Engineer: Our starting design is an antibody Fv, numbered sequentially along each chain: VH: EVQLVQSGAEVKKPGASVKVSCKASGYYIDYDPFYWVRQAPGQGLEWIGEIIPAFNSINFNEKFKSRATLTVDTSTSTAYLELSSLRSEDTAVYYCARPGVTDYWGQGTLVTVSS VL: DIQMTQSPSSLSASVGDRVTITCKASQNINIMLAWFQQKPGKAPKGLIYSATNLQSGVPSRFSGSGSGTDFTLTISSLQPEDFATYYCQQMISLPRTFGQGTKVEIK

Its target is the cyanophage baseplate Pam3 plug gp18 domain-containing protein from an Acetobacteraceae bacterium: MSEAFLIPISALSDQKFTLEIQNQKLQLHLRQRKYGLYCDLWINDVLRLAGRLCLDRTFLLQDSTRPLQGDFIFIDTQGQEDPDYSALGERFKLYFQSM

Modelled complex:
């Protein structure tokens, strides 16, 4: 049984924030580019994702979760489109789902 | 148009349980958390926990974890908070809420625990 | 848990006054902070989300500022309907903690 919680991100074309999940320090940097929303992600100050394209209902870290037991996922709550900065937080929601 | 309507006031004795309902209308509930928040008389707001229907996910404030149960019935769009082993300090108004860019709150349910 | 500390705990003010309420987080919450208004006997009502964004239908005399750990709610010209208790809430982590509240009373 997986647990999930919402990360209430803002509708900004560029945002960077730090989370603590499972006693791990995570930093996410979300940037809107021409082709889509991209994520850089650090776990305990070690870069794990560089320029990952964020896709609807697709885990961000995939094989790069260690030591985190879980992953991040964007959900289009109104359809099946990939996230765009202008509707982050309301239409395009970011969740952490533990595994 | 969006509404959260809660069940009526309850009076309980110490050691009993209470189950407060929160019926949602006017939106699709699956991906939004249902928050539960309480407020003792003359006191501030205290976050109890949340349930997210689509993930079947429940997150508690540790203070309540051993005594609280959160459920949701998606067929009736109704969330429930059950709190057991009631004590006098559990006397409070209990709110459900949907957080977000626009937030929505139930009207509150007064639960009084007295001998 | 992230502790949210509001200042002042209460204040007295007159209609037309500029009112400032602060909220300090025990650790960095970026801009993931909301402000709420509550009148006696009523449910809380959201005013500000993401530290600075007014909710729909909230008068423009309300404004929010800050990021990181220090946040401010400002009412530029207090109106009779603004006498209430105000709460901040951090939204970055679980549990979603509230500040202790700031009561704004008639002078």
């Amino acid at each position: 049984m997986s647990e999930a919680f919402l990360i209430p991100i803002s509708a900004l074309s560029d945002q960077k924030f730090t989370l603590e999940i499972q006693n791990q320090k995570l930093q996410l940097h979300l940037r809107q580019r021409k082709y889509g929303l991209y994520c850089d992600l650090w776990i305990n100050d070690v870069l794990r994702l560089a320029g990952r394209l964020c896709l609807d209902r697709t885990f961000l870290l995939q094989d790069s979760t260690r030591p985190l037991q879980g992953d991040f996922i964007f959900i289009d709550t109104q359809g099946q489109e990939d996230p765009d900065y202008s509707a982050l937080g309301e239409r395009f929601k970011l969740y952490f789902q533990s595994m | 148009e969006v509404q959260l309507v809660q069940s009526g006031a309850e009076v309980k004795k110490p050691g009993a349980s209470v189950k407060v309902s929160c019926k949602a209308s006017g939106y699709y509930i699956d991906y939004d958390p249902f928050y539960w928040v309480r407020q003792a008389p003359g006191q501030g707001l205290e976050w109890i926990g949340e349930i997210i229907p689509a993930f079947n996910s429940i997150n508690f404030n540790e203070k309540f974890k051993s005594r609280a149960t959160l459920t949701v019935d998606t067929s009736t769009s109704t969330a429930y908070l059950e709190l057991s082993s009631l004590r006098s300090e559990d006397t409070a108004v209990y709110y459900c809420a949907r957080p977000g860019v626009t937030d929505y709150w139930g009207q509150g349910t007064l639960v009084t625990v007295s001998s | 848990d992230i502790q949210m500390t509001q200042s002042p705990s209460s204040l007295s003010a007159s209609v037309g006054d500029r009112v400032t309420i602060t909220c300090k987080a025990s650790q960095n919450i970026n801009i993931m902070l909301a402000w709420f208004q509550q009148k006696p006997g009523k449910a809380p009502k959201g005013l500000i989300y993401s530290a600075t964004n007014l909710q729909s239908g909230v008068p423009s005399r309300f404004s929010g500022s800050g990021s990181g750990t220090d946040f401010t709610l400002t009412i530029s010209s207090l109106q009779p309907e603004d006498f209430a208790t105000y709460y901040c809430q951090q939204m970055i982590s679980l549990p979603r903690t509230f500040g202790q509240g700031t009561k704004v009373e008639i002078k």

How does it sit?

Analyst: All structures and outcomes here come from computation, not measurement. VH lies against target strands around A4, I75 and Y95, and forms salt bridges to the target's K93 and E90. VL covers target F5, P8, F17 and L19.

Engineer: The first round changes F to V at position 55 in VH and L to A at position 94 in VL. What happens?

Analyst: Predicted binding is far weaker. VH F55, in CDR-H2, rests on target A4, Y95 and Q97, and VL L94, in CDR-L3, on target F5. Shrinking both leaves no reliable pose, perhaps through lost hydrophobic contact.

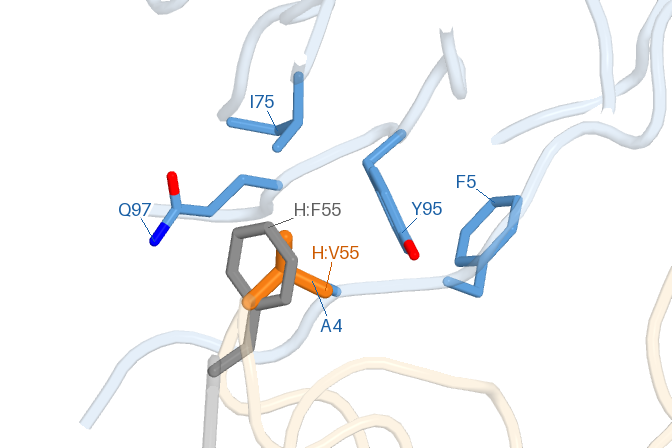
VH F to V at position 55, overlaid on the parent's pose near target A4, Y95 and Q97, with the old side chain gray, the new orange and the target blue. The close-ups each come from a single predicted structure, whose polar contacts are dashed; the text counts only contacts that most of the models share.

Engineer: What about I to K at position 58 and R to E at position 98, both in VH?

Analyst: The modelled interface deteriorates sharply. Position 58 only grazes target E3 either way. In CDR-H3, R98 loses its salt bridge to target E90, which a glutamate would tend to repel. That is a plausible cause, though the changes are not separated.

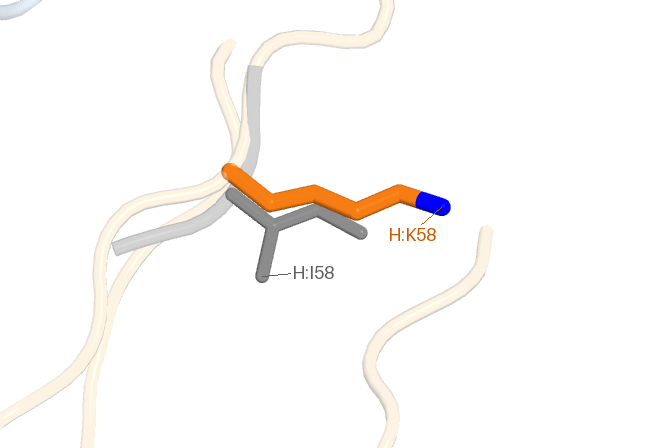
VH I to K at position 58, with no target residue near enough to draw.

Engineer: And M to Y at position 32 in VL?

Analyst: It underperforms in silico. This CDR-L1 residue keeps target P8 and F17 and adds I9, so the contacts don't explain the loss.

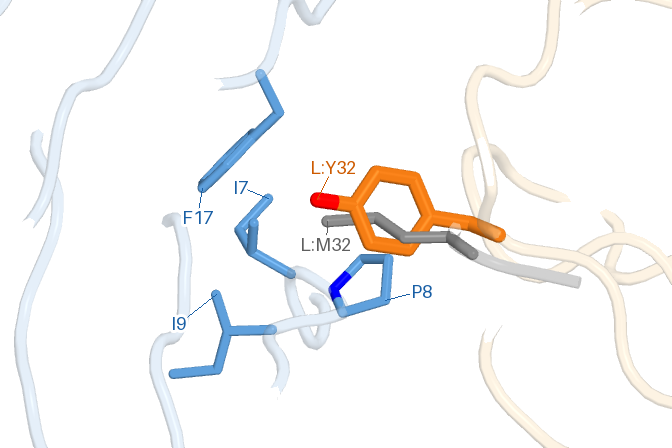
VL M to Y at position 32, beside target P8, I9 and F17.

Engineer: Suppose VH takes Y to H at position 31 and S to R at position 57.

Analyst: That is predicted to be very harmful. In CDR-H1, histidine gains a hydrogen bond to target R57 but gives up tyrosine's contacts with I75 and Y95. The arginine in CDR-H2 loses serine's bond to the target A4 backbone. The pose shifts, and VH N59 loses its bond to A4 too.

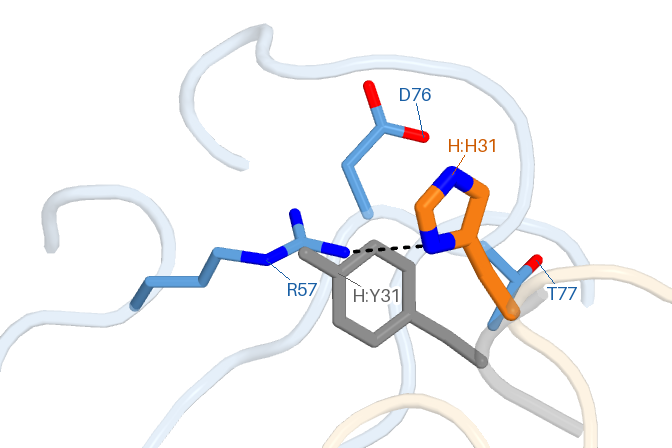
VH Y to H at position 31 near target R57 and T77, with the old binder overlaid on the new pose.

Engineer: How does F to W at position 55 in VH fare?

Analyst: It is inferior by the score. Tryptophan retains target A4, Y95 and Q97 and adds a hydrogen bond to Q97. The larger ring may fit less comfortably despite that bond.

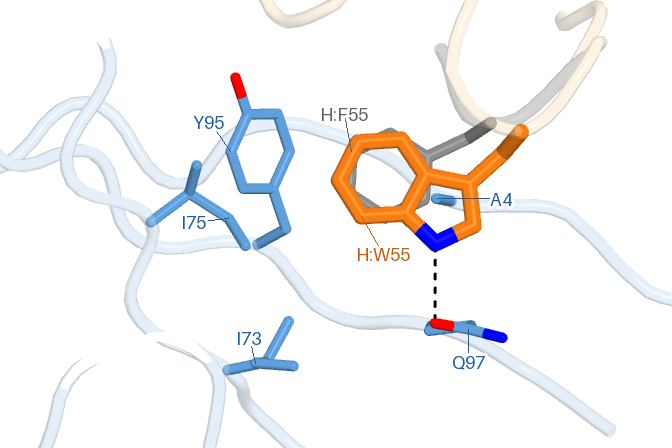
VH F to W at position 55, beside target A4, Y95 and Q97.

Engineer: What does D to N at position 32 in VH do?

Analyst: Predicted binding is stronger, and this becomes the parent. The CDR-H1 salt bridge to target K93 turns into a hydrogen bond, and asparagine also touches target T77. A neutral amide may cost less to strip of water than a carboxylate.

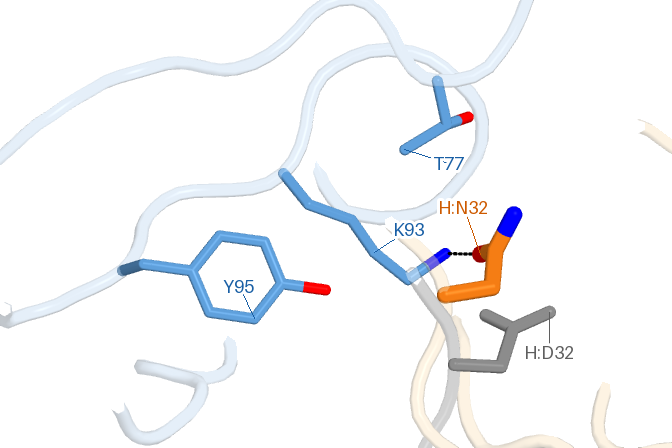
VH D to N at position 32, near target T77 and K93.

Engineer: Next, VH gets F to Y at position 34 and F to L at position 55.

Analyst: The modelled interface improves, so both carry forward. Position 34 has no stable target contact before or after. Leucine keeps the parent's contacts with target I73, I75 and Y95 while releasing A4 and Q97. The pose shifts, and VH Y31 forms a backbone hydrogen bond with target T77. Leucine may suit that hydrophobic patch, but neither change is tested alone.

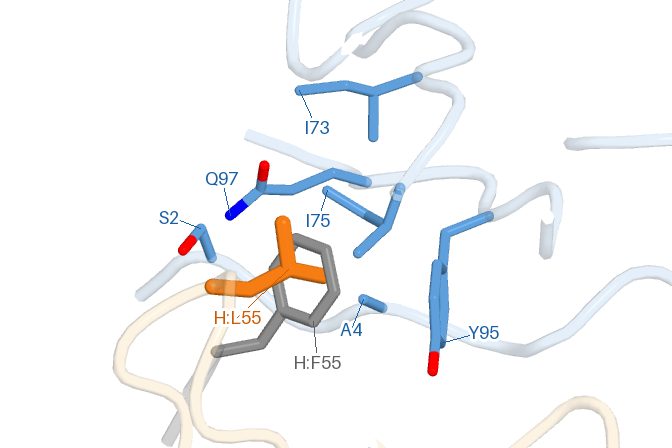
VH F to L at position 55, near target I73, I75 and Y95.

Engineer: What about N to Y at position 32 in VH with N to Y at position 28 in VL?

Analyst: The pair badly underperforms in silico. In the parent, VH N32 touches target T77, and VL N28, in CDR-L1, hydrogen-bonds to target E20. With tyrosines no dependable pose emerges, possibly because one or both rings are too bulky.

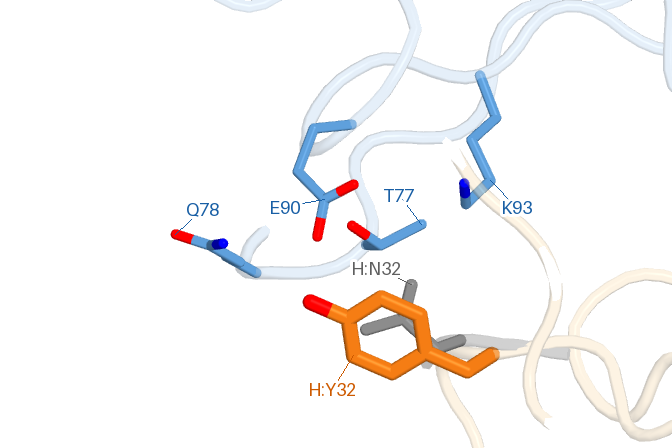
VH N to Y at position 32, near target T77 and K93.

Engineer: And Y to E at position 27 with T to W at position 102, in VH?

Analyst: Predicted binding is weaker. Position 27 makes no lasting target contact either way. In CDR-H3, tryptophan keeps the backbone bond to target E90 but replaces threonine's side-chain bond with packing. Hydrogen bonds to target T77 and E20 also disappear, which may contribute.

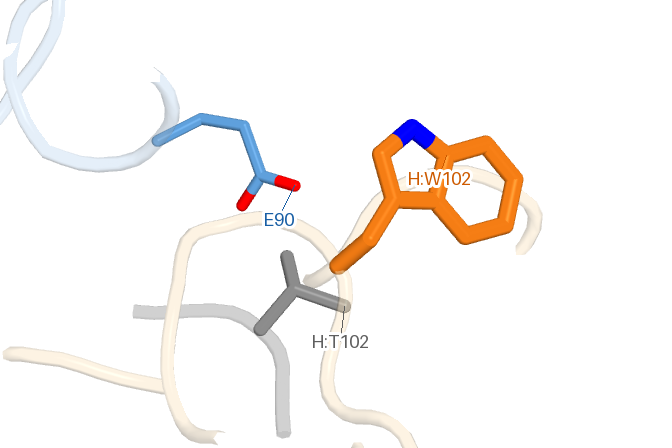
VH T to W at position 102, beside target E90.

Engineer: Take Y to E at position 31 and L to F at position 55, in VH.

Analyst: The result is far inferior by the score. Glutamate keeps tyrosine's contacts with target T77, and phenylalanine regains A4 and Q97, so lost contacts don't account for it. The new charge or the returning ring could be responsible.

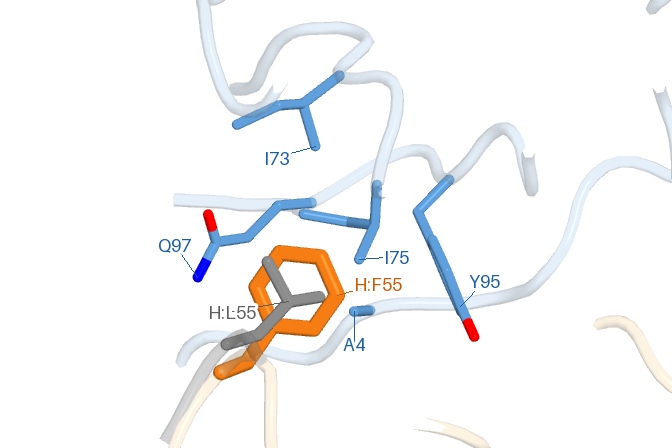
VH L to F at position 55, near target A4, I75, Y95 and Q97.

Engineer: How about N to D at position 32 and P to V at position 33, in VH?

Analyst: The modelled interface deteriorates. Aspartate restores the salt bridge to target K93, but valine only brushes that lysine, where proline sits against it. VH Y31 also loses its backbone bond to target T77. This fits the earlier preference for asparagine, though valine may share the blame.

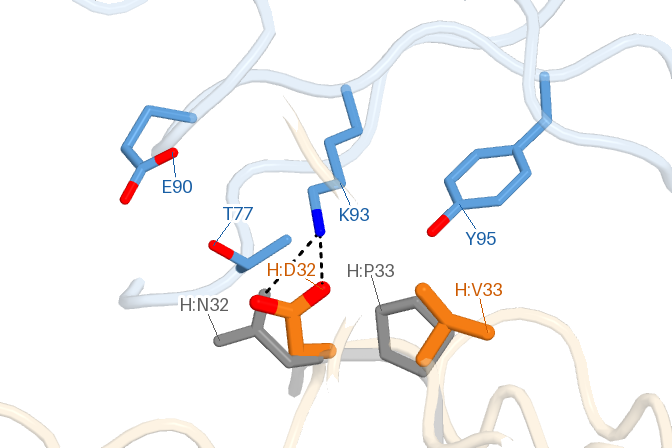
VH N to D at position 32 and P to V at position 33, near target T77 and K93.

Engineer: What follows from P to A at position 33 and A to S at position 54, in VH?

Analyst: Much weaker predicted binding. The parent has P33 against target K93 and A54 against target I75, while the variant has no trustworthy pose. Removing proline may loosen CDR-H1, and a hydroxyl may be unwelcome beside isoleucine.

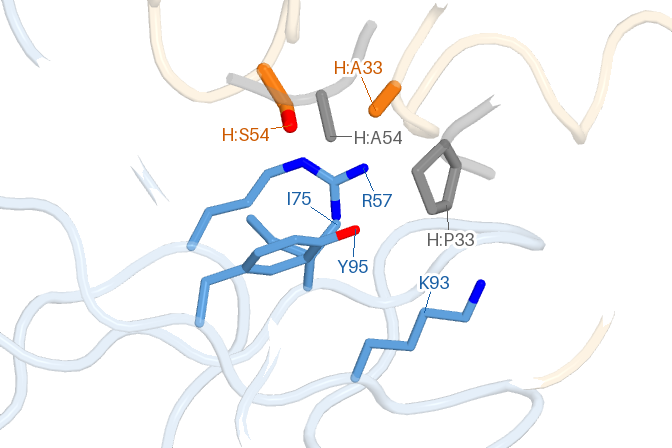
VH P to A at position 33 and A to S at position 54, near target I75 and K93.

Engineer: Now S to Q at position 57 in VH, with N to S at position 30 in VL?

Analyst: This outperforms the parent in silico and replaces it. VH S57 has no persistent contact in the parent, whereas the longer glutamine hydrogen-bonds to target Q97 and the A4 backbone. In CDR-L1, serine gives up target L19, stays against E20 and bonds to its backbone. Either set of new bonds could explain the gain.

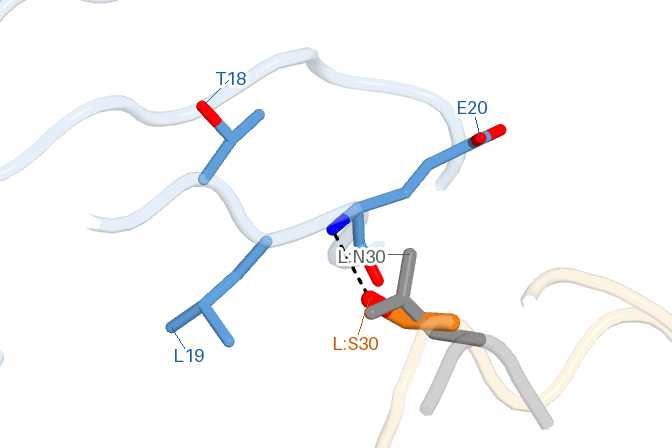
VL N to S at position 30, beside target L19 and E20.

Engineer: And P to I at position 33 in VH, with L to D at position 94 in VL?

Analyst: The modelled interface deteriorates severely, and no convincing pose remains. VH loses the proline against target K93, while VL puts an acid where leucine meets target E3. Charge repulsion and altered loop shape are both plausible.

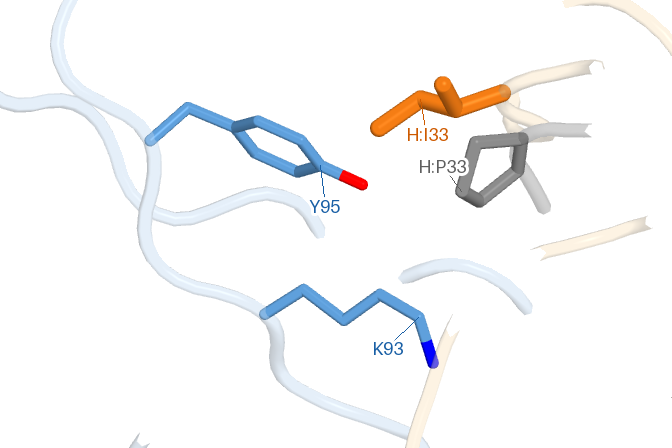
VH P to I at position 33, near target K93 and Y95.

Engineer: What about I to R at position 92 in VL?

Analyst: It is predicted to be strongly harmful. Both side chains contact target F5 from CDR-L3, so the likely issue is chemistry: a long, charged residue replaces a compact hydrophobic one.

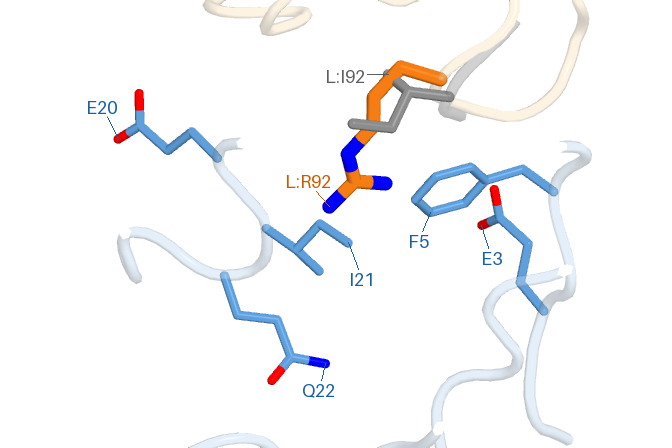
VL I to R at position 92, near target E3, F5 and E20.

Engineer: And Y to H at position 31 with N to S at position 32, in VH?

Analyst: That underperforms the parent in silico. Histidine preserves the contacts with target T77, but the shorter serine hardly reaches it. Backbone bonds gained to target K93 and E90 apparently don't compensate.

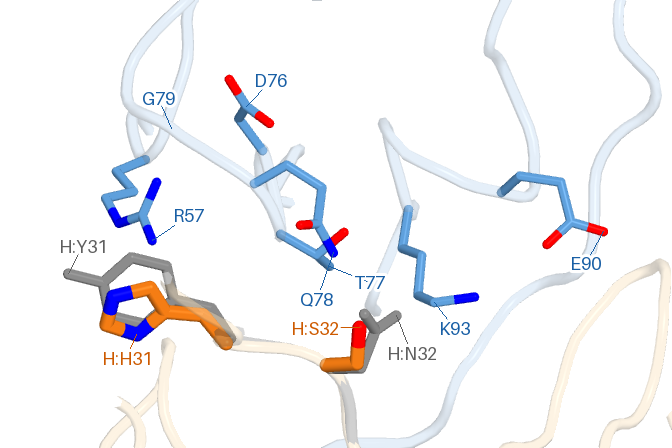
VH Y to H at position 31 and N to S at position 32, near target T77 and K93.

Engineer: Which design comes out best overall?

Analyst: The one carrying VH N32, Y34, L55 and Q57 with VL S30. It is far superior to the start by the score, with a confidently modelled interface: VH: EVQLVQSGAEVKKPGASVKVSCKASGYYIDYNPYYWVRQAPGQGLEWIGEIIPALNQINFNEKFKSRATLTVDTSTSTAYLELSSLRSEDTAVYYCARPGVTDYWGQGTLVTVSS VL: DIQMTQSPSSLSASVGDRVTITCKASQNISIMLAWFQQKPGKAPKGLIYSATNLQSGVPSRFSGSGSGTDFTLTISSLQPEDFATYYCQQMISLPRTFGQGTKVEIK

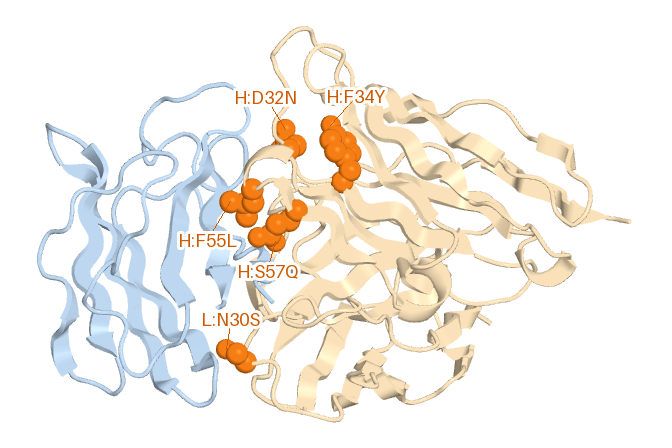
The final complex, target pale blue and binder pale orange, with side chains that differ from the start as orange spheres.

Engineer: So what does this target want?

Analyst: The predictions favor moderate-sized hydrophobic side chains on its strands: VH I52, A54 and L55 over target I75 and Y95, and VL M32 and I92 on F5. Around these they favor neutral polar residues, with VH N32 at target T77, VH Q57 at A4 and Q97, VH T102 at E90, and VL N28 and S30 at E20. VH Y31, VH P33 and VL L94 look worth keeping, though they are only ever replaced alongside other changes.

Single changes argue against tryptophan at VH 55, aspartate at VH 32, tyrosine at VL 32 and arginine at VL 92. Paired changes also caution against acids facing target E3 or E90. An extra contact or salt bridge does not by itself mean stronger predicted binding.